The target is a GTA-gp10 family protein from Sphingomonadales.

Target sequence: MSDHPANAARGEHELKLGKTCYVLRPSYAAISAAEAKTGHSLMALLRLADASDLSLAHLGVVVAELIRAGAGKGDDLTAGVNAERIAELIFEEGMPHVMARVTICLLDAASGGRTATGEMKPVAEMAIS

Starting minibinder sequence: SEEAAEELEEARDELERKLEEVMDKYPNASKNPEDALKFQAEVQEIVAGFFHRLAEIEEKMQQ

Modelled complex:
């Protein structure tokens, strides 16, 4: 259960696992935690995900961190999701679509142009008259 | 640069659009091994295309 729809302006993507549609947010905090817990750099995670070589355990860690970052204010249940339980849900849902969505989220994080919270930096062209 | 930021957002929008198209093409990829392989290959092509576009944007920024 997500308490808000995904906002593409903040790099958010939707992922349905079981009966719940989660919001994934590729914030600095989510990426930093995923790197620390998997032992892989962002670019290594991206390469592994793109090749469908990311382990289920690590996929669970990455997705859990993205879900935590996408949790709405006050949504403690979503903010506290457990990586092992997420991995179980991914196993049940099937890895191909989840892997593809994670790949896109990691690409978004790696391509730049966003703040640490995932928001797009302002387009300065709007200030030109 | 402002032009590079706009091109990057356009590239991200196209990437998302292409991913949705491939997911619609293979709705049963999670349950059908043959479809899973085709889905994976098409996603890899979309990702490779995005990286190529990123390289072009970055090259413009260095000029």
């Amino acid at each position: 259960m997500s308490d808000h729809p995904a906002n593409a302006a903040r790099g958010e993507h939707e992922l349905k696992l079981g009966k719940t549609c989660y919001v994934l947010r590729p914030s600095y905090a989510a990426i930093s935690a995923a790197e620390a817990k998997t032992g892989h750099s962002l670019m290594a995670l991206l390469r592994l995900a793109d090749a469908s070589d990311l382990s289920l355990a690590h996929l669970g860690v990455v997705v859990a961190e993205l879900i935590r970052a996408g949790a709405g204010k006050g949504d403690d249940l979503t903010a506290g999701v457990n990586a092992e339980r997420i991995a179980e849900l991914i196993f049940e849902e099937g890895m191909p679509h989840v892997m593809a969505r994670v790949t896109i989220c990691l690409l978004d994080a790696a391509s730049g142009g966003r703040t640490a919270t995932g928001e797009m930096k302002p387009v300065a062209e709007m200030a030109i008259s | 640069s402002e032009e590079a930021a706009e091109e990057l957002e356009e590239a991200r929008d196209e990437l998302e659009r292409k991913l949705e198209e491939v997911m619609d093409k293979y709705p049963n990829a999670s349950k059908n091994p043959e479809d899973a392989l085709k889905f994976q290959a098409e996603v890899q092509e979309i990702v490779a295309g995005f990286f190529h576009r990123l390289a072009e944007i970055e090259e413009k920024m260095q000029q």

Every structure and change in binding we discuss is a computational prediction, not an experimental observation.

## Step 1: Leu19→Val

Grafting Leu19→Val onto the starting design improves its predicted grip on the target. In the binder's first helix, leucine lies against the target's Arg101 and Ile104. Valine keeps only Ile104, while binder Met23 picks up target Arg101 and binder Ala29 meets target Pro96. Perhaps the smaller side chain lets its neighbors settle in. This becomes the parent, the design we build on.

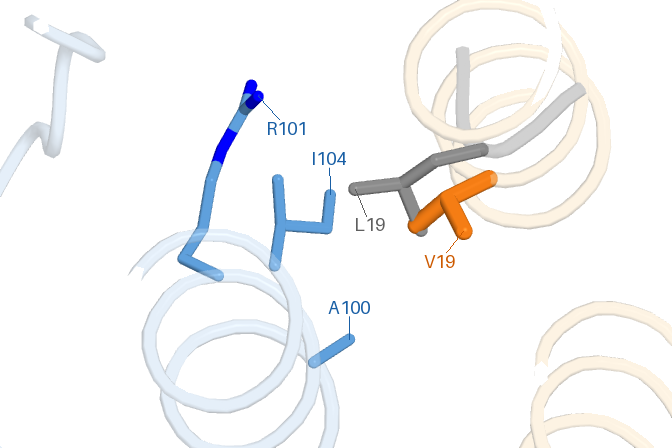
Leu19→Val, with the old side chain gray, the new one orange, and target Ala100, Arg101 and Ile104 blue. Each close-up shows one of several predicted models, with close polar atoms joined by dashes; the text follows the consensus of the predictions, so the two can differ.

## Step 2: Glu16→Val

After Glu16→Val, the binder is predicted to hold on more tightly than the parent does. This first-helix position gives up a hydrogen bond to target His13 and now just brushes His13 and Ile104, while binder Glu20 settles against target Arg101. A compact nonpolar group may suit the edge of that hydrophobic patch. We carry it forward.

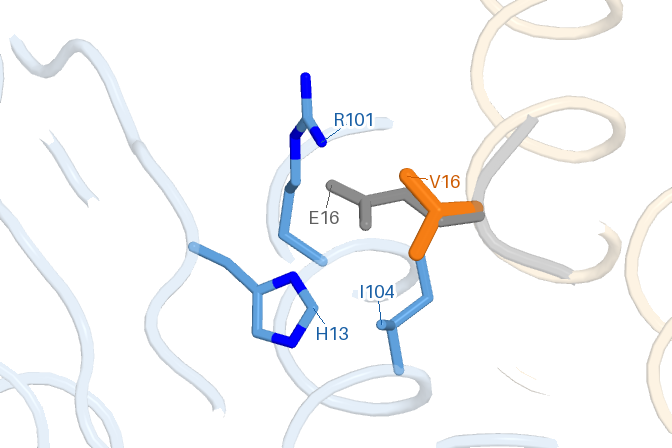
Glu16→Val beside target His13, Arg101 and Ile104.

## Step 3: Val16→Leu/Glu20→Arg

The Val16→Leu/Glu20→Arg pair severely compromises predicted affinity. Binder Glu20 loses its salt bridge to target Arg101, the binder shifts, and the new side chains only graze the target. Putting a positive charge opposite another is a plausible cause, but we cannot separate the two substitutions. The parent stays.

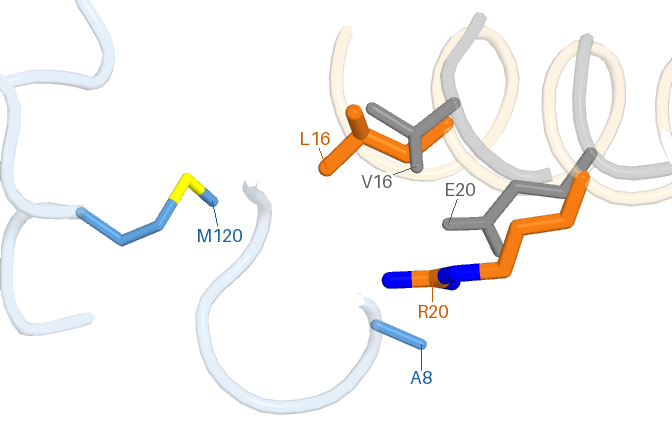
Val16→Leu/Glu20→Arg near target Ala8 and Met120, with the old binder laid onto the new pose.

## Step 4: Ser1→Val

Introducing Ser1→Val loosens the parent's modelled grip. The binder's first residue trades a glancing contact with target Ala127 for one with Met126, which explains little. Farther away, binder Glu20 no longer rests against target Arg101. We keep serine.

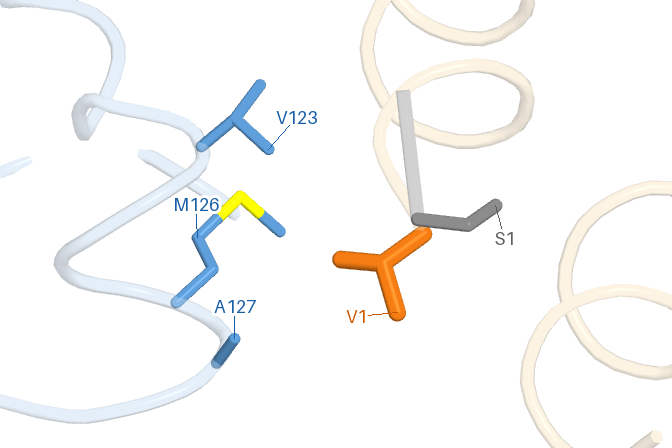
Ser1→Val near target Val123, Met126 and Ala127.

## Step 5: Ala29→Gln

After Ala29→Gln, the binder is expected to hold on far more loosely than the parent. This alanine in the binder's loop sits against target Pro96; with glutamine, the complex cannot be placed reliably. There may be too little room for a long polar side chain, and alanine stays.

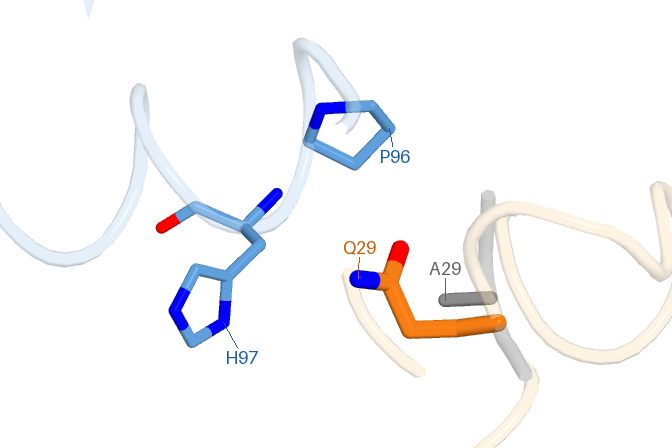
Ala29→Gln beside target Pro96 and His97.

## Step 6: Ser1→Ala/Leu8→Ile

The Ser1→Ala/Leu8→Ile pair sharply reduces computed affinity. Binder position 1 loses its faint contact with target Ala127, and position 8 its light touch on target Ser111 and Gly112. Binder Arg12 also loses a hydrogen bond to the backbone of target Asp108, suggesting that the first helix sits less well. We adopt neither substitution.

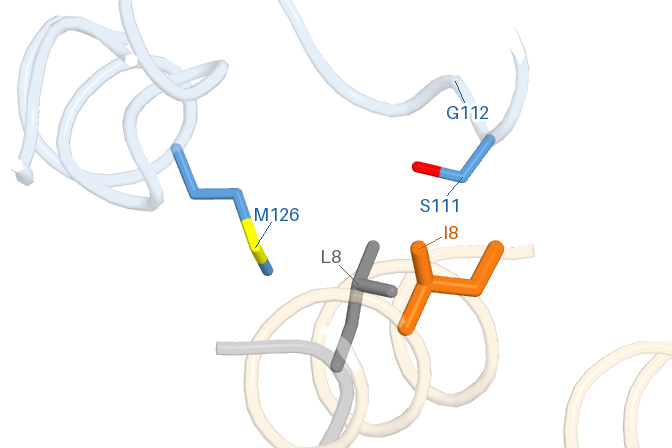
Leu8→Ile near target Ser111, Gly112 and Met126.

## Step 7: Met23→Ala

Putting Met23→Ala into the parent greatly weakens its predicted grip. Methionine reaches from the first helix to target His97 and Arg101. Alanine is presumably too short to fill that space, though the variant has no dependable arrangement for us to inspect. Methionine stays.

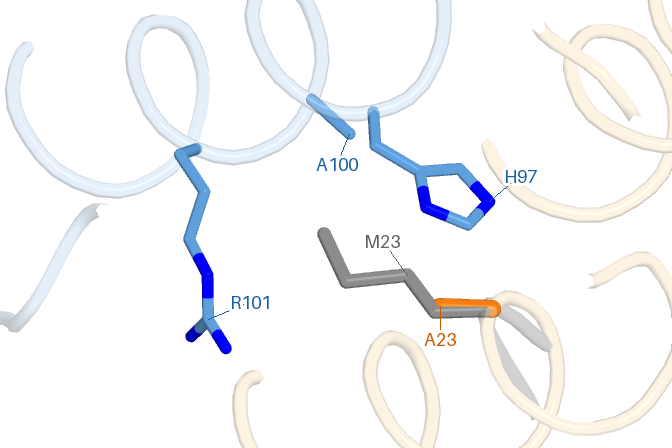
Met23→Ala laid onto the parent's pose, with target His97, Ala100 and Arg101.

## Step 8: Phe39→Lys

After Phe39→Lys, the modelled hold is far looser than the parent's, and the binder's placement becomes uncertain. From the second helix, phenylalanine covers target Pro96, His97 and Ala100. Lysine probably both sacrifices that broad packing and brings a charge into a sheltered spot. We keep the ring.

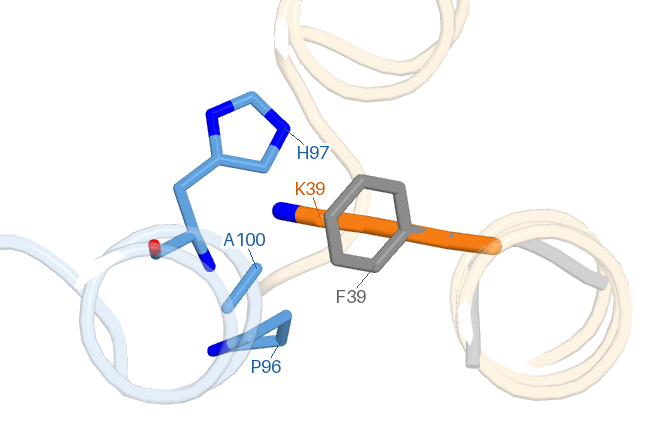
Phe39→Lys laid onto the parent's pose, with target Pro96, His97 and Ala100.

## Step 9: Phe50→Val

The Phe50→Val substitution compromises predicted affinity. This second-helix phenylalanine leans on target Leu107 and Ser111, and valine reaches neither consistently. Binder Val47 and Phe51 also lose target Leu107, so the large ring seems to support a whole hydrophobic cluster. The parent stands.

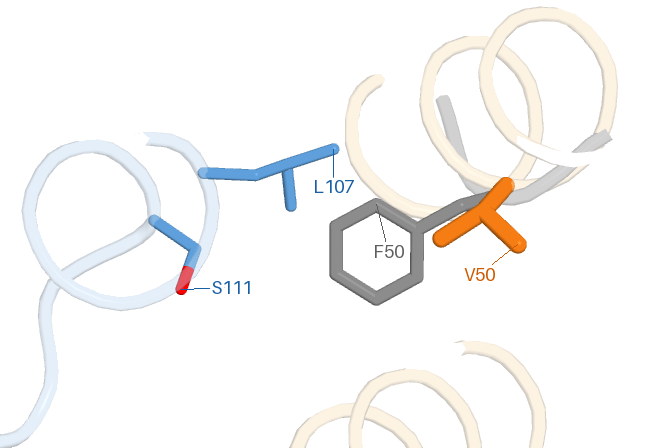
Phe50→Val opposite target Leu107 and Ser111.

## Step 10: Arg12→Leu/Ser30→Gly

Grafting Arg12→Leu/Ser30→Gly onto the parent improves its computed grip. In the first helix, Arg12 makes a salt bridge with target Asp108 and hydrogen bonds to Ser111 and the backbone of Asp108 and Gly112, but it also sits near the target's positive Arg114. Leucine simply rests on Asp108. In the binder's loop, position 30 goes from lying against target Gly94 to skimming Gly94 and Pro96.

Meanwhile, binder Leu8, Leu15 and Phe51 gain contacts with target Ser111, Ile104 and Leu46, respectively. Less repulsion, closer packing or a freer loop could outweigh the lost polar bonds, but neither substitution can take the credit alone. Both enter the new parent.

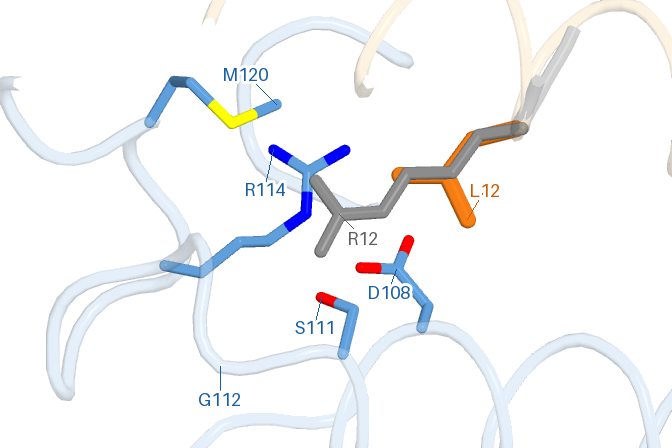
Arg12→Leu among target Asp108, Ser111, Gly112 and Arg114.

## Step 11: Gln44→Arg

After Gln44→Arg, the binder is predicted to hold on about as tightly as the parent. This second-helix position moves its packing from target Asp50 to Ala51 but keeps its hydrogen bond to the Asp50 backbone, so the exchange looks roughly even. We stay with glutamine.

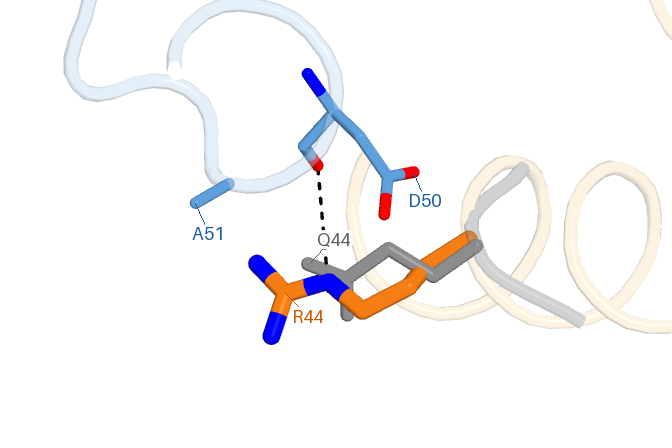
Gln44→Arg beside target Asp50 and Ala51.

## Step 12: Ala5→Glu/Met23→Ile

The Ala5→Glu/Met23→Ile pair lowers expected affinity. Binder position 5 loses its light contact with target Val123 and Met126. Isoleucine still meets target His97 and Arg101, but packing slips elsewhere, including between binder Leu15 and target Ile104. Either substitution could be responsible, and we keep neither.

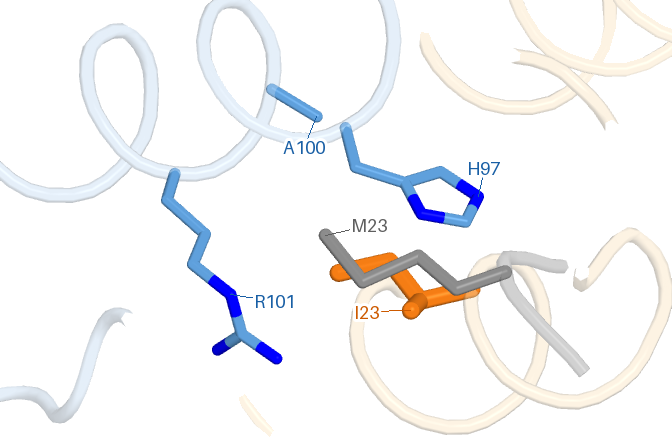
Met23→Ile against target His97, Ala100 and Arg101.

## Step 13: Ser1→Trp/Ala29→Trp

Adding Ser1→Trp/Ala29→Trp to the parent drastically loosens its predicted grip, leaving no trustworthy model of the complex. In the parent, Ser1 has no lasting contact, whereas Ala29 touches target Pro96. Crowding in the loop would fit step 5, although the terminal tryptophan may contribute. Both are dropped.

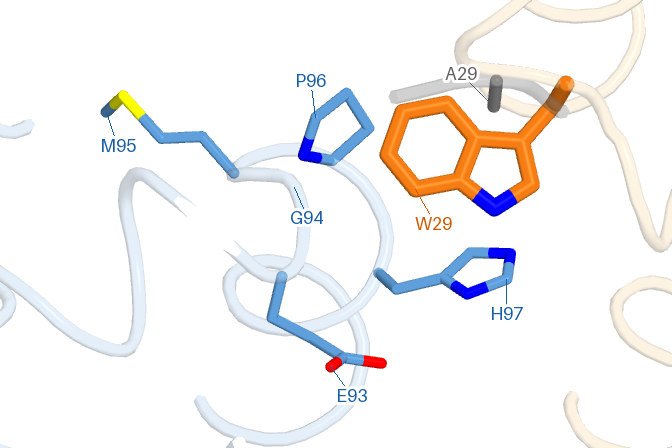
Ala29→Trp beside the target stretch from Glu93 to His97.

## Step 14: Ala4→Phe/Glu20→Ser

After Ala4→Phe/Glu20→Ser, the computed hold is looser than the parent's. Binder position 4, previously out of steady contact, now grazes target Ser111, Gly112 and Gly113, while serine gives up the salt bridge to target Arg101. That may be a poor trade, though the effects are not separated. The parent stays.

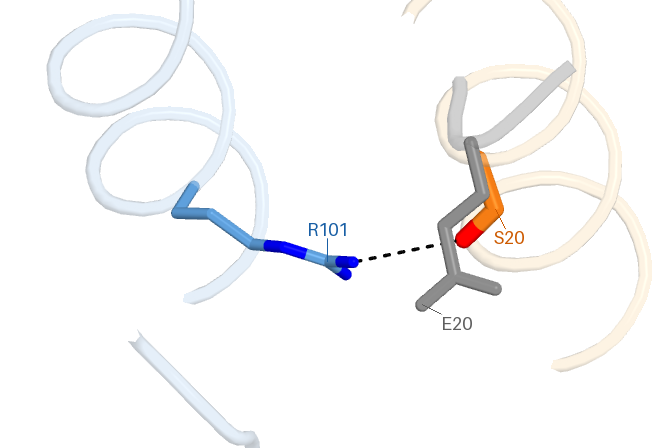
Glu20→Ser opposite target Arg101.

## Step 15: Ala5→Glu/Gln44→Arg

The Ala5→Glu/Gln44→Arg pair leaves predicted affinity about the same. Glutamate only brushes target Met120, Lys121 and Pro122. Arginine now forms a salt bridge with target Asp50 in place of the backbone hydrogen bond. A new charge pair does not guarantee a gain, and we retain the parent.

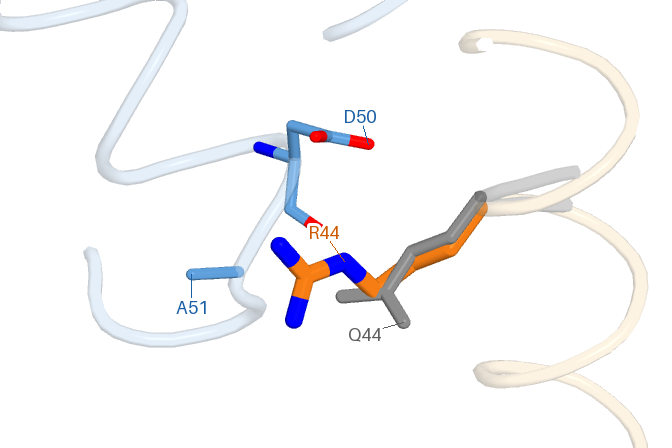
Gln44→Arg with target Asp50 and Ala51.

## Step 16: Ala29→Ile

Grafting Ala29→Ile onto the parent greatly loosens its modelled grip. Isoleucine touches target His97 as well as Pro96, yet binder Glu20 loses its packing against target Arg101. Together with glutamine and tryptophan, this suggests that the loop position cannot accommodate bulk, whether polar or nonpolar. Alanine stays.

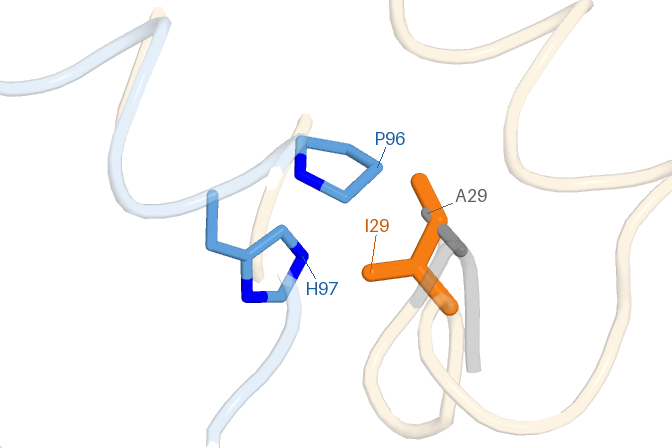
Ala29→Ile against target Pro96 and His97.

## Step 17: Met23→Ile

After Met23→Ile alone, the binder is expected to hold on more loosely than the parent. Contacts with target His97 and Arg101 survive, but binder Glu20 again stops resting on Arg101. Since alanine also fares poorly, methionine's length and flexibility probably matter. This substitution could account for the loss in step 12, and we leave it out.

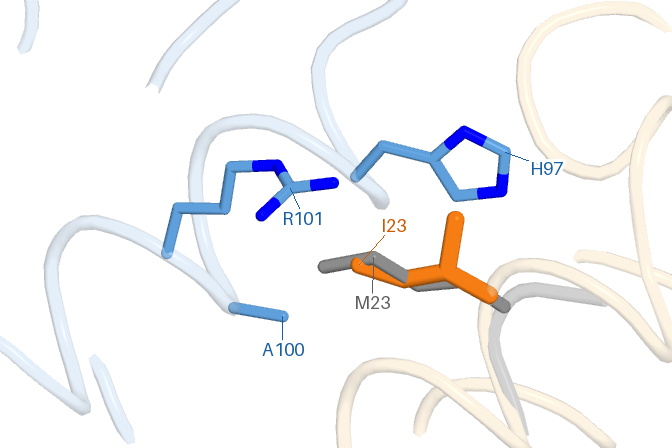
Met23→Ile beside target His97, Ala100 and Arg101.

## What this target wants

The best design comes from step 10. It carries Arg12→Leu/Glu16→Val/Leu19→Val/Ser30→Gly and is predicted to bind far better than the starting design, with a confidently modelled interface.

Final sequence: SEEAAEELEEALDELVRKVEEVMDKYPNAGKNPEDALKFQAEVQEIVAGFFHRLAEIEEKMQQ

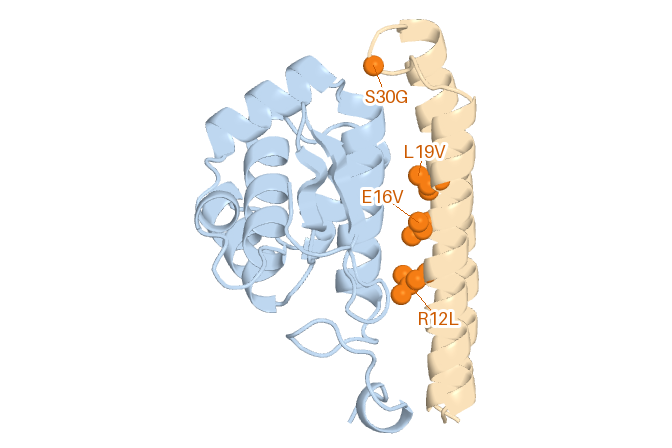
The final complex, with the target pale blue, the binder pale orange, and side chains that differ from the start as orange spheres.

Along the binder's first helix, the predictions favor compact valines at 16 and 19 against target Ile104, and a long, flexible methionine at 23 across target His97 and Arg101. They also support glutamate at 20 facing target Arg101, leucine at 12 on target Asp108 and glycine at 30 in the loop, although those positions change only in paired substitutions. Loop position 29 does best with a small alanine against target Pro96.

On the second helix, they favor large aromatic side chains: Phe39 over target Pro96, His97 and Ala100, and Phe50 on target Leu107. Position 44 accepts either glutamine or arginine as a polar partner for target Asp50.

They argue against adding bulk at binder position 29, shortening or branching 23, putting lysine at 39, shrinking 50, or giving up the salt bridge at 20. None of the substitutions near the binder's amino terminus comes with a predicted gain.